The target is the ATP synthase epsilon chain from a Thermoleophilia bacterium.

Target sequence: MAEFTLFPAKVVTPEGIAFDGEVQQLEVTSSAGGLGILARRSPVVADLKMGHIRAQLADGSWKVWASAEGFAQASDSTATIVVEDAIALQDIVASTATEWAQTGRERLAAAGDDVAEAKAAAHEVAWGEHLLALQGTETLTKH

Starting binder: DIKKYFRFLFKFARAVRFSPDLSDEEKDKILNIVPFFIFRLFEDEDEDEVWEAFLEFIEEFAEDNPAFKKALEKLKKK

Predicted starting complex, target first:
């Protein structure tokens, strides 16, 4: 089995640092499809769409998050994933995600002509539905 | 607070990424530095100082780019 060079990686959200550790590789959902990130010294920036983040740890196991929109930046010393939200796959609870989406629909209906509120509400709906779609997708934690 | 600054930085990065008025080189310069400021918001005890450093950076860039300066002024009115 191939092993890749470890490098520091961070996953950051408005709630804080969701991950800060060494990884063999990262896989993210770019606007163009799945994108792998390995230890590299050249700067790279990629747009991320709603999807998932996969990080392979030193022991070969994978951590996986459901992830919102964002971008990934890799440099010669670290990779930083910045997303509007990230939830570890194992932490997704269907009833909570359903309530989240429903709250978003209520906010959207109440927003009227308030564009900022409507956008925030629509994002909340999309995020809750994304979590429901990813729930139980355990194959992402296996290579 | 930190969330307000994060949301602005995030929205700013997307506006830069999809700008029709900026060159790819200008976009890369800005997009390579934004994650640095975002990470610093959570590392440093003084997030207001990090925010002020970010504003200083984009004001410098705006002096050399009139289209960006106009877009930046629109964002500041929020």
């Amino acid at each position: 089995m191939a092993e890749f060079t470890l490098f520091p990686a961070k996953v950051v959200t408005p709630e804080g640092i969701a991950f800060d550790g060494e990884v063999q590789q990262l896989e993210v959902t770019s606007s163009a499809g799945g994108l792998g990130i390995l230890a590299r010294r050249s700067p790279v920036v990629a747009d991320l769409k709603m999807g998932h983040i996969r990080a392979q740890l030193a022991d070969g196991s994978w951590k996986v998050w459901a992830s919102a929109e964002g971008f990934a930046q890799a440099s010669d010393s670290t990779a930083t994933i910045v997303v509007e939200d990230a939830i570890a796959l194992q932490d997704i609870v269907a009833s909570t995600a359903t309530e989240w989406a429903q709250t978003g629909r209520e906010r959207l209906a109440a927003a009227g002509d308030d564009v900022a509120e409507a956008k925030a509400a629509a994002h909340e709906v999309a995020w809750g539905e994304h979590l429901l779609a990813l729930q139980g997708t355990e194959t992402l934690t296996k290579h | 607070d930190i969330k307000k600054y994060f949301r602005f930085l995030f929205k700013f990065a997307r506006a830069v990424r999809f700008s029709p008025d900026l060159s790819d080189e200008e976009k890369d310069k800005i997009l390579n530095i934004v994650p640095f400021f975002i990470f610093r918001l959570f590392e440093d005890e003084d997030e207001d100082e990090v925010w002020e450093a970010f504003l200083e950076f984009i004001e410098e860039f705006a002096e050399d780019n009139p289209a960006f300066k106009k877009a930046l002024e629109k964002l500041k009115k929020k």

Every structure and binding outcome here is a computational prediction, and none has been measured.

Binder Leu31, in helix 2, rests against target Val45. What should we expect of p.Leu31Gln?

Prediction: Likely impaired relative to the start, which remains the running best. The mutant cannot be placed confidently on the target. A polar amide is probably a poor partner for valine's hydrocarbon side chain.

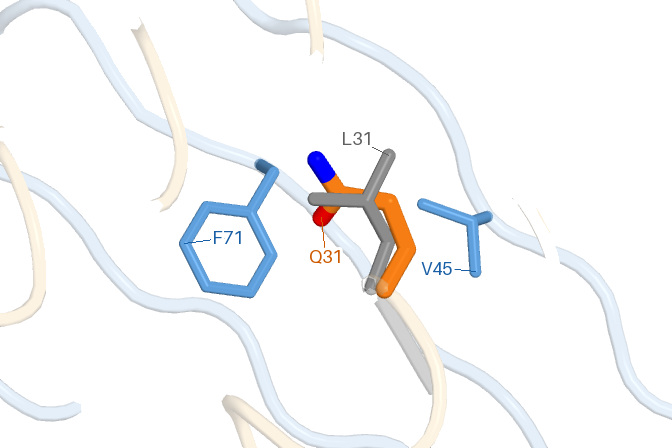
p.Leu31Gln laid onto the earlier pose near target Val45 and Phe71, with the old side chain gray, the new one orange and target residues blue. In every panel, a dashed line is a polar contact in that particular model; some don't hold up in repeat predictions, and the text doesn't count them.

Along helix 2, Leu31 meets target Val45, Pro35 meets Phe71 and Gln73, and Ile38 meets Phe71 and Val82. Does p.Leu31Phe/p.Pro35Ile/p.Ile38Met tend to improve or spoil binding?

Prediction: It seems to do neither and is set aside. Phe31 reaches target Phe71 and Gln73, Ile35 finds Thr80, and Met38 keeps Val82. One hydrophobic arrangement apparently substitutes for another.

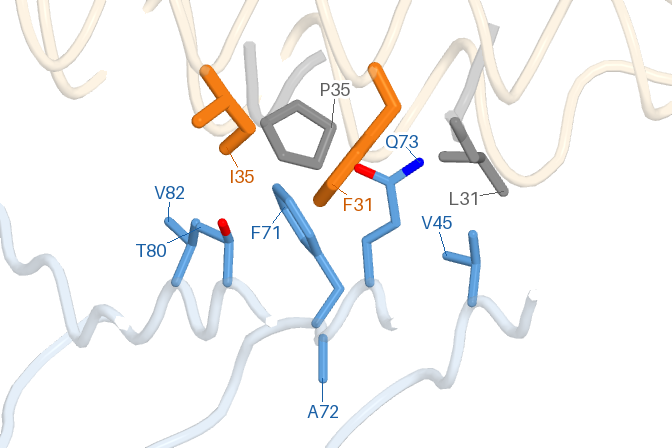
p.Pro35Ile and p.Leu31Phe near target Val45, Phe71, Gln73 and Thr80.

Binder Pro35 still lies against target Phe71 and Gln73. How does p.Pro35Ala change affinity?

Prediction: It probably raises it, and this becomes the running best. Ala35 keeps Phe71 while the binder shifts, forming salt bridges from Arg7 to target Glu15 and from Arg14 to target Glu84. Alanine suits a helix better than proline and may let it settle more favorably.

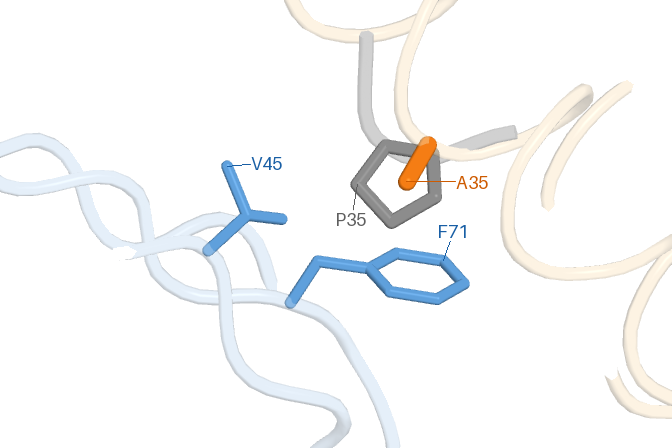
p.Pro35Ala near target Val45 and Phe71, with the old binder laid onto the new pose.

Phe61, in helix 3, has no lasting contact with the target. Is the binder worse after p.Phe61Glu?

Prediction: No, it binds about the same, and Phe61 stays. Glutamate does not engage the target either, which may explain the indifference.

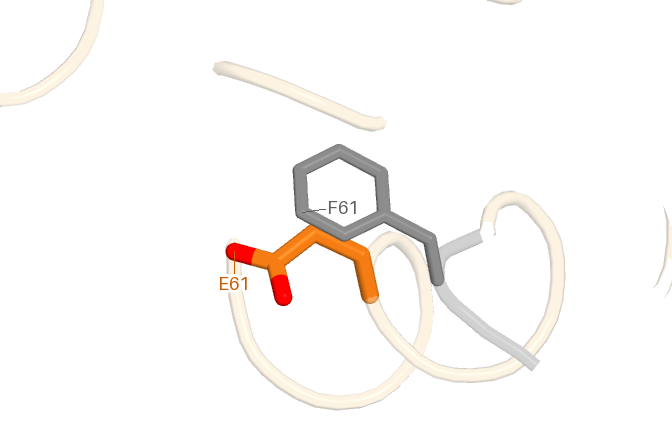
p.Phe61Glu, with no target residue close enough to draw.

In helix 1, Lys3 and Arg7 pair with target Glu15, and Phe18 lies on Lys119 and His123. Binder Phe39 covers target Phe71, Ala72, Gln73, Thr80 and Val82. Would p.Lys3Gln/p.Arg7Thr/p.Phe18His/p.Phe39Trp be a stronger or weaker candidate?

Prediction: Weaker, it seems, so it is dropped. The Glu15 salt bridges vanish, and Gln3 and His18 only graze the target. Trp39 hydrogen-bonds to target Gln73 but gives up Phe71 and Ala72. Any of these losses could contribute.

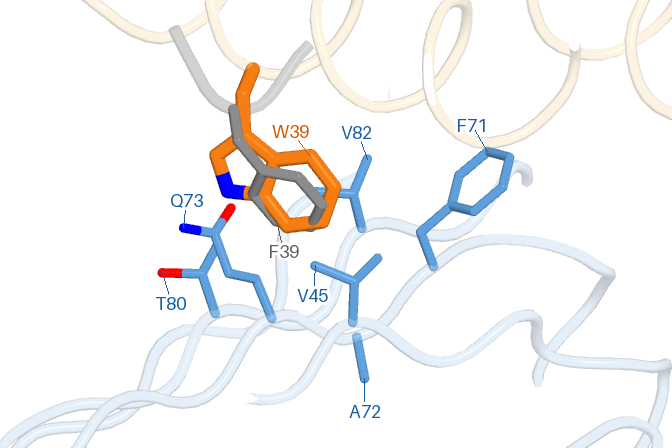
p.Phe39Trp near target Phe71, Ala72, Gln73, Thr80 and Val82.

Binder Ala35 sits against target Phe71. Does p.Ala35Ser weaken the interaction?

Prediction: Yes, it weakens it, and alanine stays. Ser35 merely brushes target Phe71 and Gln73. Serine is also small, so its polarity or lower helix propensity is the likelier cause.

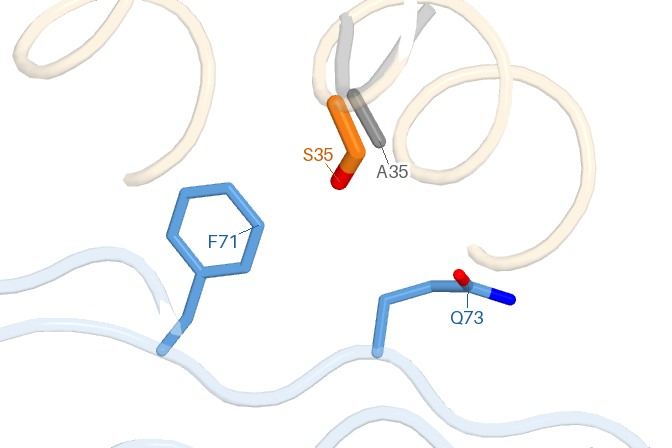
p.Ala35Ser near target Phe71 and Gln73, with the old binder laid onto the new pose.

Binder Arg17 forms a salt bridge with target Asp47 and leans on Glu69, while binder Val34 touches target Phe71. What should we expect of p.Arg17Asn/p.Val34Phe?

Prediction: Likely impaired relative to the running best, which stands. Asn17 scarcely reaches target Val45 and Asp47, Phe34 finds no stable partner, and the binder shifts, breaking the salt bridges of Arg7 and Arg14. Lost charge pairing and added bulk are both plausible causes.

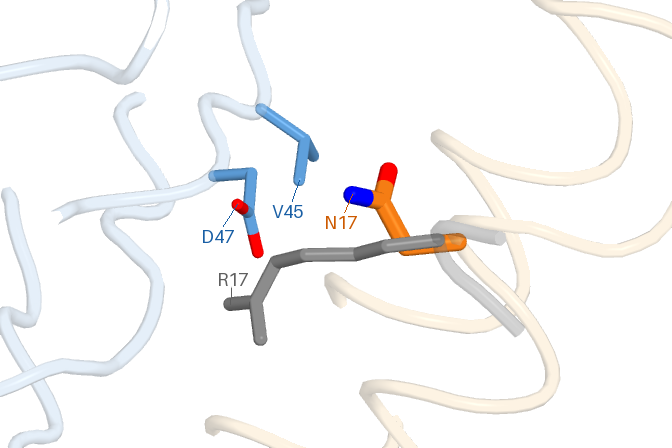
p.Arg17Asn near target Val45 and Asp47, with the old binder laid onto the new pose.

Binder Phe18 lies against Lys119 and His123 on a target helix. Does p.Phe18Leu tend to improve or spoil binding?

Prediction: It tends to improve it, and Leu18 is carried forward. Leucine makes no persistent target contact in this model, so the contacts do not explain the gain.

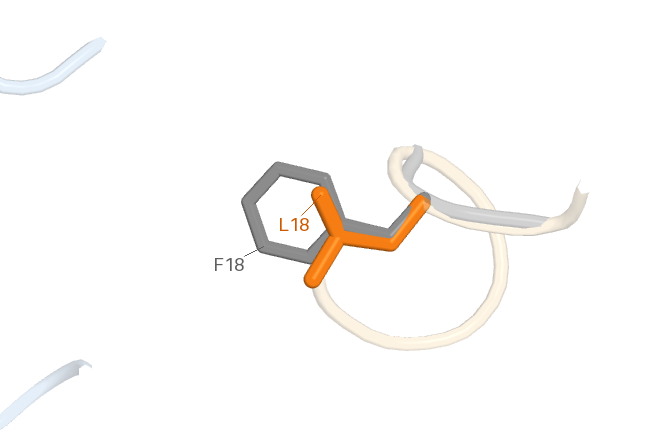
p.Phe18Leu, with the old binder laid onto the new pose and no target residue close enough to draw.

Binder Phe6 touches target Pro14, Ala13 grazes Phe71, Arg17 engages Asp47 and Glu69, and Asn32 has no regular partner. How does p.Phe6His/p.Ala13Phe/p.Arg17Gln/p.Asn32Leu change affinity?

Prediction: It probably lowers it sharply, and the mutant is discarded. Phe13 and Leu32 both reach target Phe71, but His6 loses hold, Gln17 forfeits the Asp47 salt bridge, and the binder moves. Crowding around Phe71 and the missing charge may both matter.

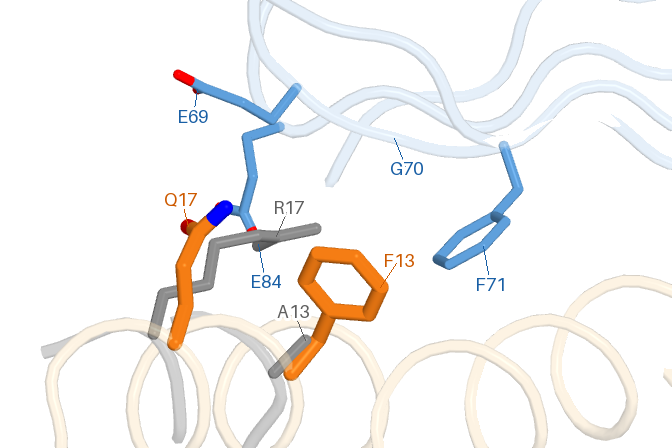
p.Arg17Gln and p.Ala13Phe near target Glu69, Phe71 and Glu84, with the old binder laid onto the new pose.

Binder Lys3 pairs with target Glu15, Phe6 touches Pro14, and Phe10 spans Pro14, Val82, Val83 and Glu84. Leu75, in helix 4, has no steady partner. Is the binder worse after p.Lys3Leu/p.Phe6Ile/p.Phe10Leu/p.Leu75Val?

Prediction: No, it binds better and becomes the running best. Leu3 meets target Gly16, Ile6 brushes Val82, Leu10 keeps its predecessor's partners, and Val75 stays clear. The Glu15 salt bridges go, but binder Arg7 hydrogen-bonds to the target's Pro14 backbone and Arg17 pairs with Glu84. Smaller side chains may seat helix 1 better, though no single mutation can be credited.

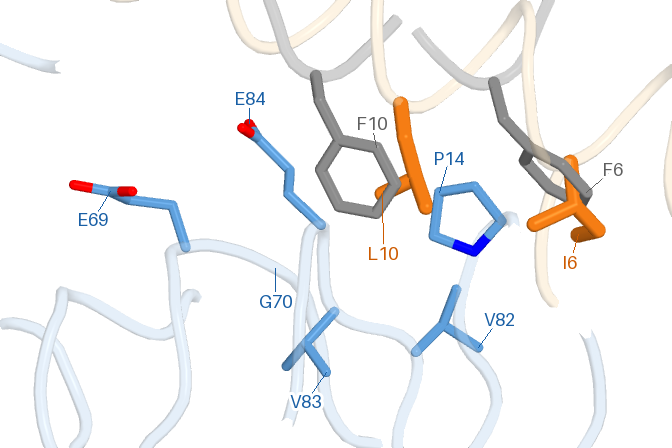
p.Phe10Leu and p.Phe6Ile near target Pro14, Val82, Val83 and Glu84.

Binder Asp28, Phe57 and Ala71, in helices 2, 3 and 4, make no lasting target contact. Would p.Asp28Glu/p.Phe57Arg/p.Ala71Ile be a stronger or weaker candidate?

Prediction: Stronger, it seems, and all three are kept. The replacements do not engage the target either, leaving the gain unexplained by contacts.

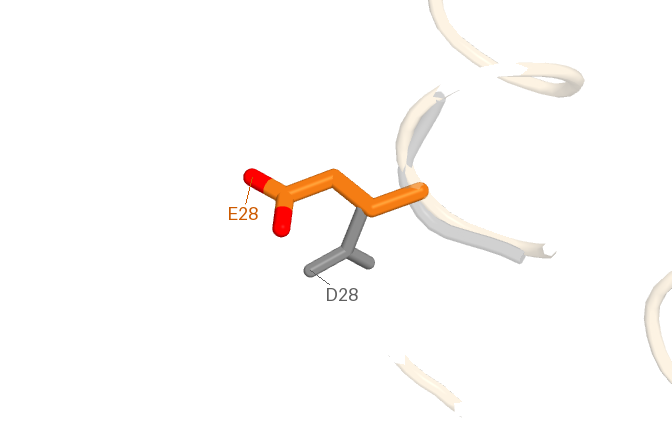
p.Asp28Glu, with no target residue close enough to draw.

Lys77, near the binder's C-terminus, has no regular target partner. Does p.Lys77Ala weaken the interaction?

Prediction: No, it is essentially unaffected, and lysine stays. Alanine also sits clear of the target, so this charge seems unimportant.

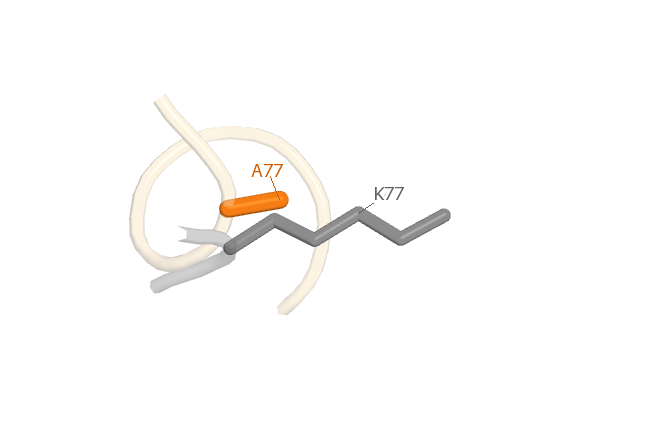
p.Lys77Ala, with no target residue close enough to draw.

Binder Arg14 forms salt bridges with target Glu69 and Glu84 and a hydrogen bond with His123. Binder Val34 touches target Phe71, and Phe42 covers Val12, Thr80 and Val82. What should we expect of p.Arg14Lys/p.Val34Ser/p.Phe42Ile?

Prediction: Likely impaired, so the running best stands. Lys14 still touches Glu84 and His123, but without those polar bonds, perhaps because it lacks arginine's broad guanidinium group. Ser34 and Ile42 barely reach their partners, so thinner packing may share the blame.

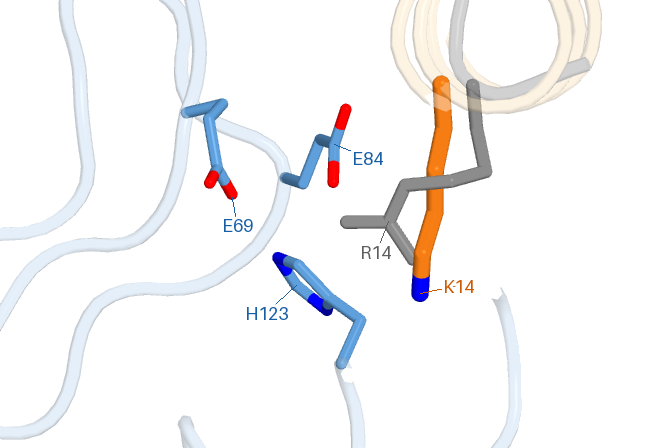
p.Arg14Lys near target Glu69, Glu84 and His123.

Binder Trp51, in helix 3, and Phe68, in helix 4, have no persistent target contacts. Does p.Trp51Asn/p.Phe68Val tend to improve or spoil binding?

Prediction: It tends to improve it, and both are carried forward. Neither newcomer engages the target, though binder Ile6 now rests on target Val82 and Leu10 lets go of Val83. The effect may be indirect, through the binder's own packing.

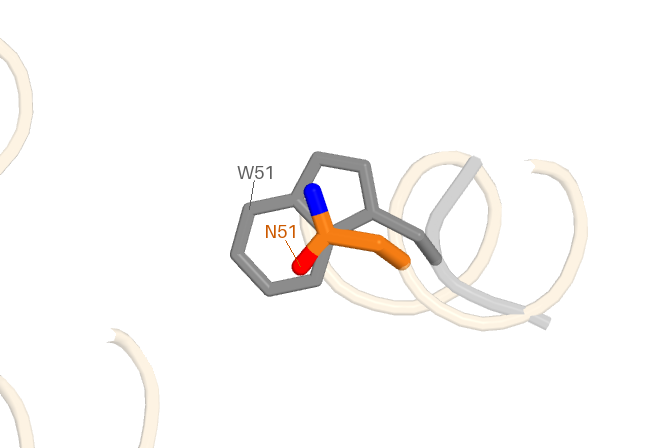
p.Trp51Asn, with no target residue close enough to draw.

Binder Leu3 touches target Gly16, and Leu18 now meets Lys119 and Ala120. Glu60 and Phe61, in helix 3, lack steady partners. How does p.Leu3Glu/p.Leu18Phe/p.Glu60Gln/p.Phe61Ile change affinity?

Prediction: It probably lowers it, and none is kept. Glu3 only skims target Pro14 and Gly16, while Gln60 and Ile61 stay clear. Phe18 adds target His123, but binder Arg14 loses its salt bridge to Glu69. The ring may disturb that arginine, though it is not tested alone here.

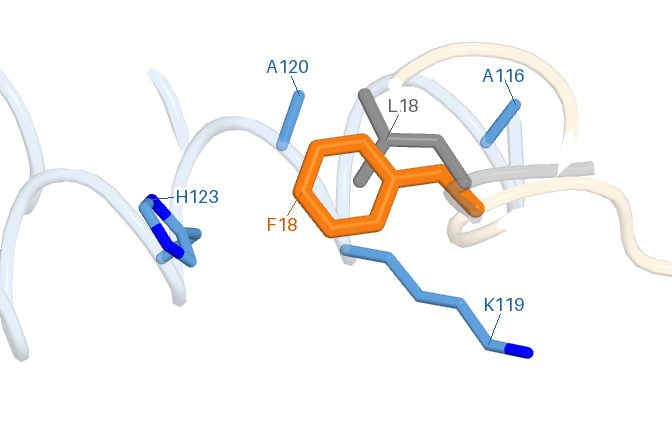
p.Leu18Phe near target Ala116, Lys119, Ala120 and His123.

Binder Phe61 still has no lasting target contact. In this altered background, is the binder worse after p.Phe61Glu?

Prediction: No, it binds about the same, and Phe61 is retained. Glutamate again finds no target partner.

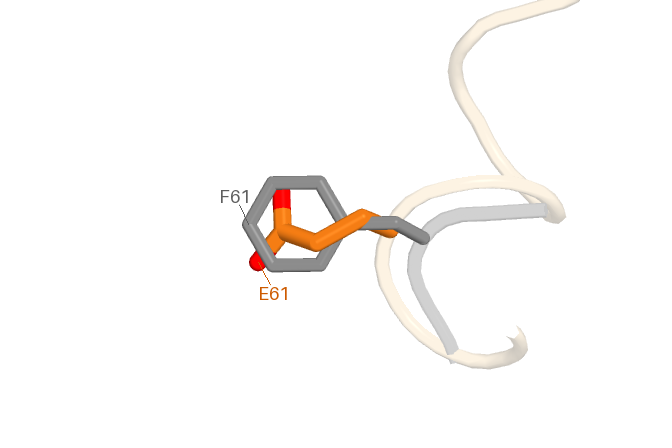
p.Phe61Glu, with no target residue near enough to be shown.

The best design overall is the one completed by p.Trp51Asn/p.Phe68Val. It has a confidently modelled interface and is predicted to bind far better than the start.

Final binder: DILKYIRFLLKFARAVRLSPDLSDEEKEKILNIVAFFIFRLFEDEDEDEVNEAFLERIEEFAEDNPAVKKILEKVKKK

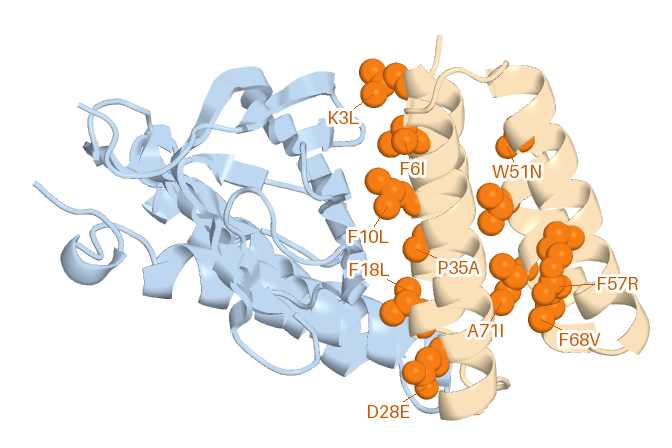
The whole final complex, with the target pale blue, the binder pale orange and side chains that differ from the start as orange spheres.

So what does this target want? The predictions favor hydrophobic cover over its strands, especially Phe71 and Val82, from binder Leu31, Val34, Ala35, Ile38, Phe39 and Phe42. Position 35 does best as small, nonpolar alanine. On helix 1, they favor aliphatic residues at 3, 6 and 10, as a group, and leucine over phenylalanine at 18.

They also favor long, positively charged arginines: binder Arg14 for target Glu69, Glu84 and His123, Arg17 for Asp47 and Glu84, and Arg7 for the Pro14 backbone. Salt bridges to target Glu15 appear dispensable.

The models argue against glutamine at binder position 31 and serine at 35. Less certainly, since these came in combination, they disfavor replacing the arginines, adding bulk at 13, 34 or 39, and shrinking 34 or 42. Positions outside the interface can also improve predicted binding, for reasons the contacts do not reveal.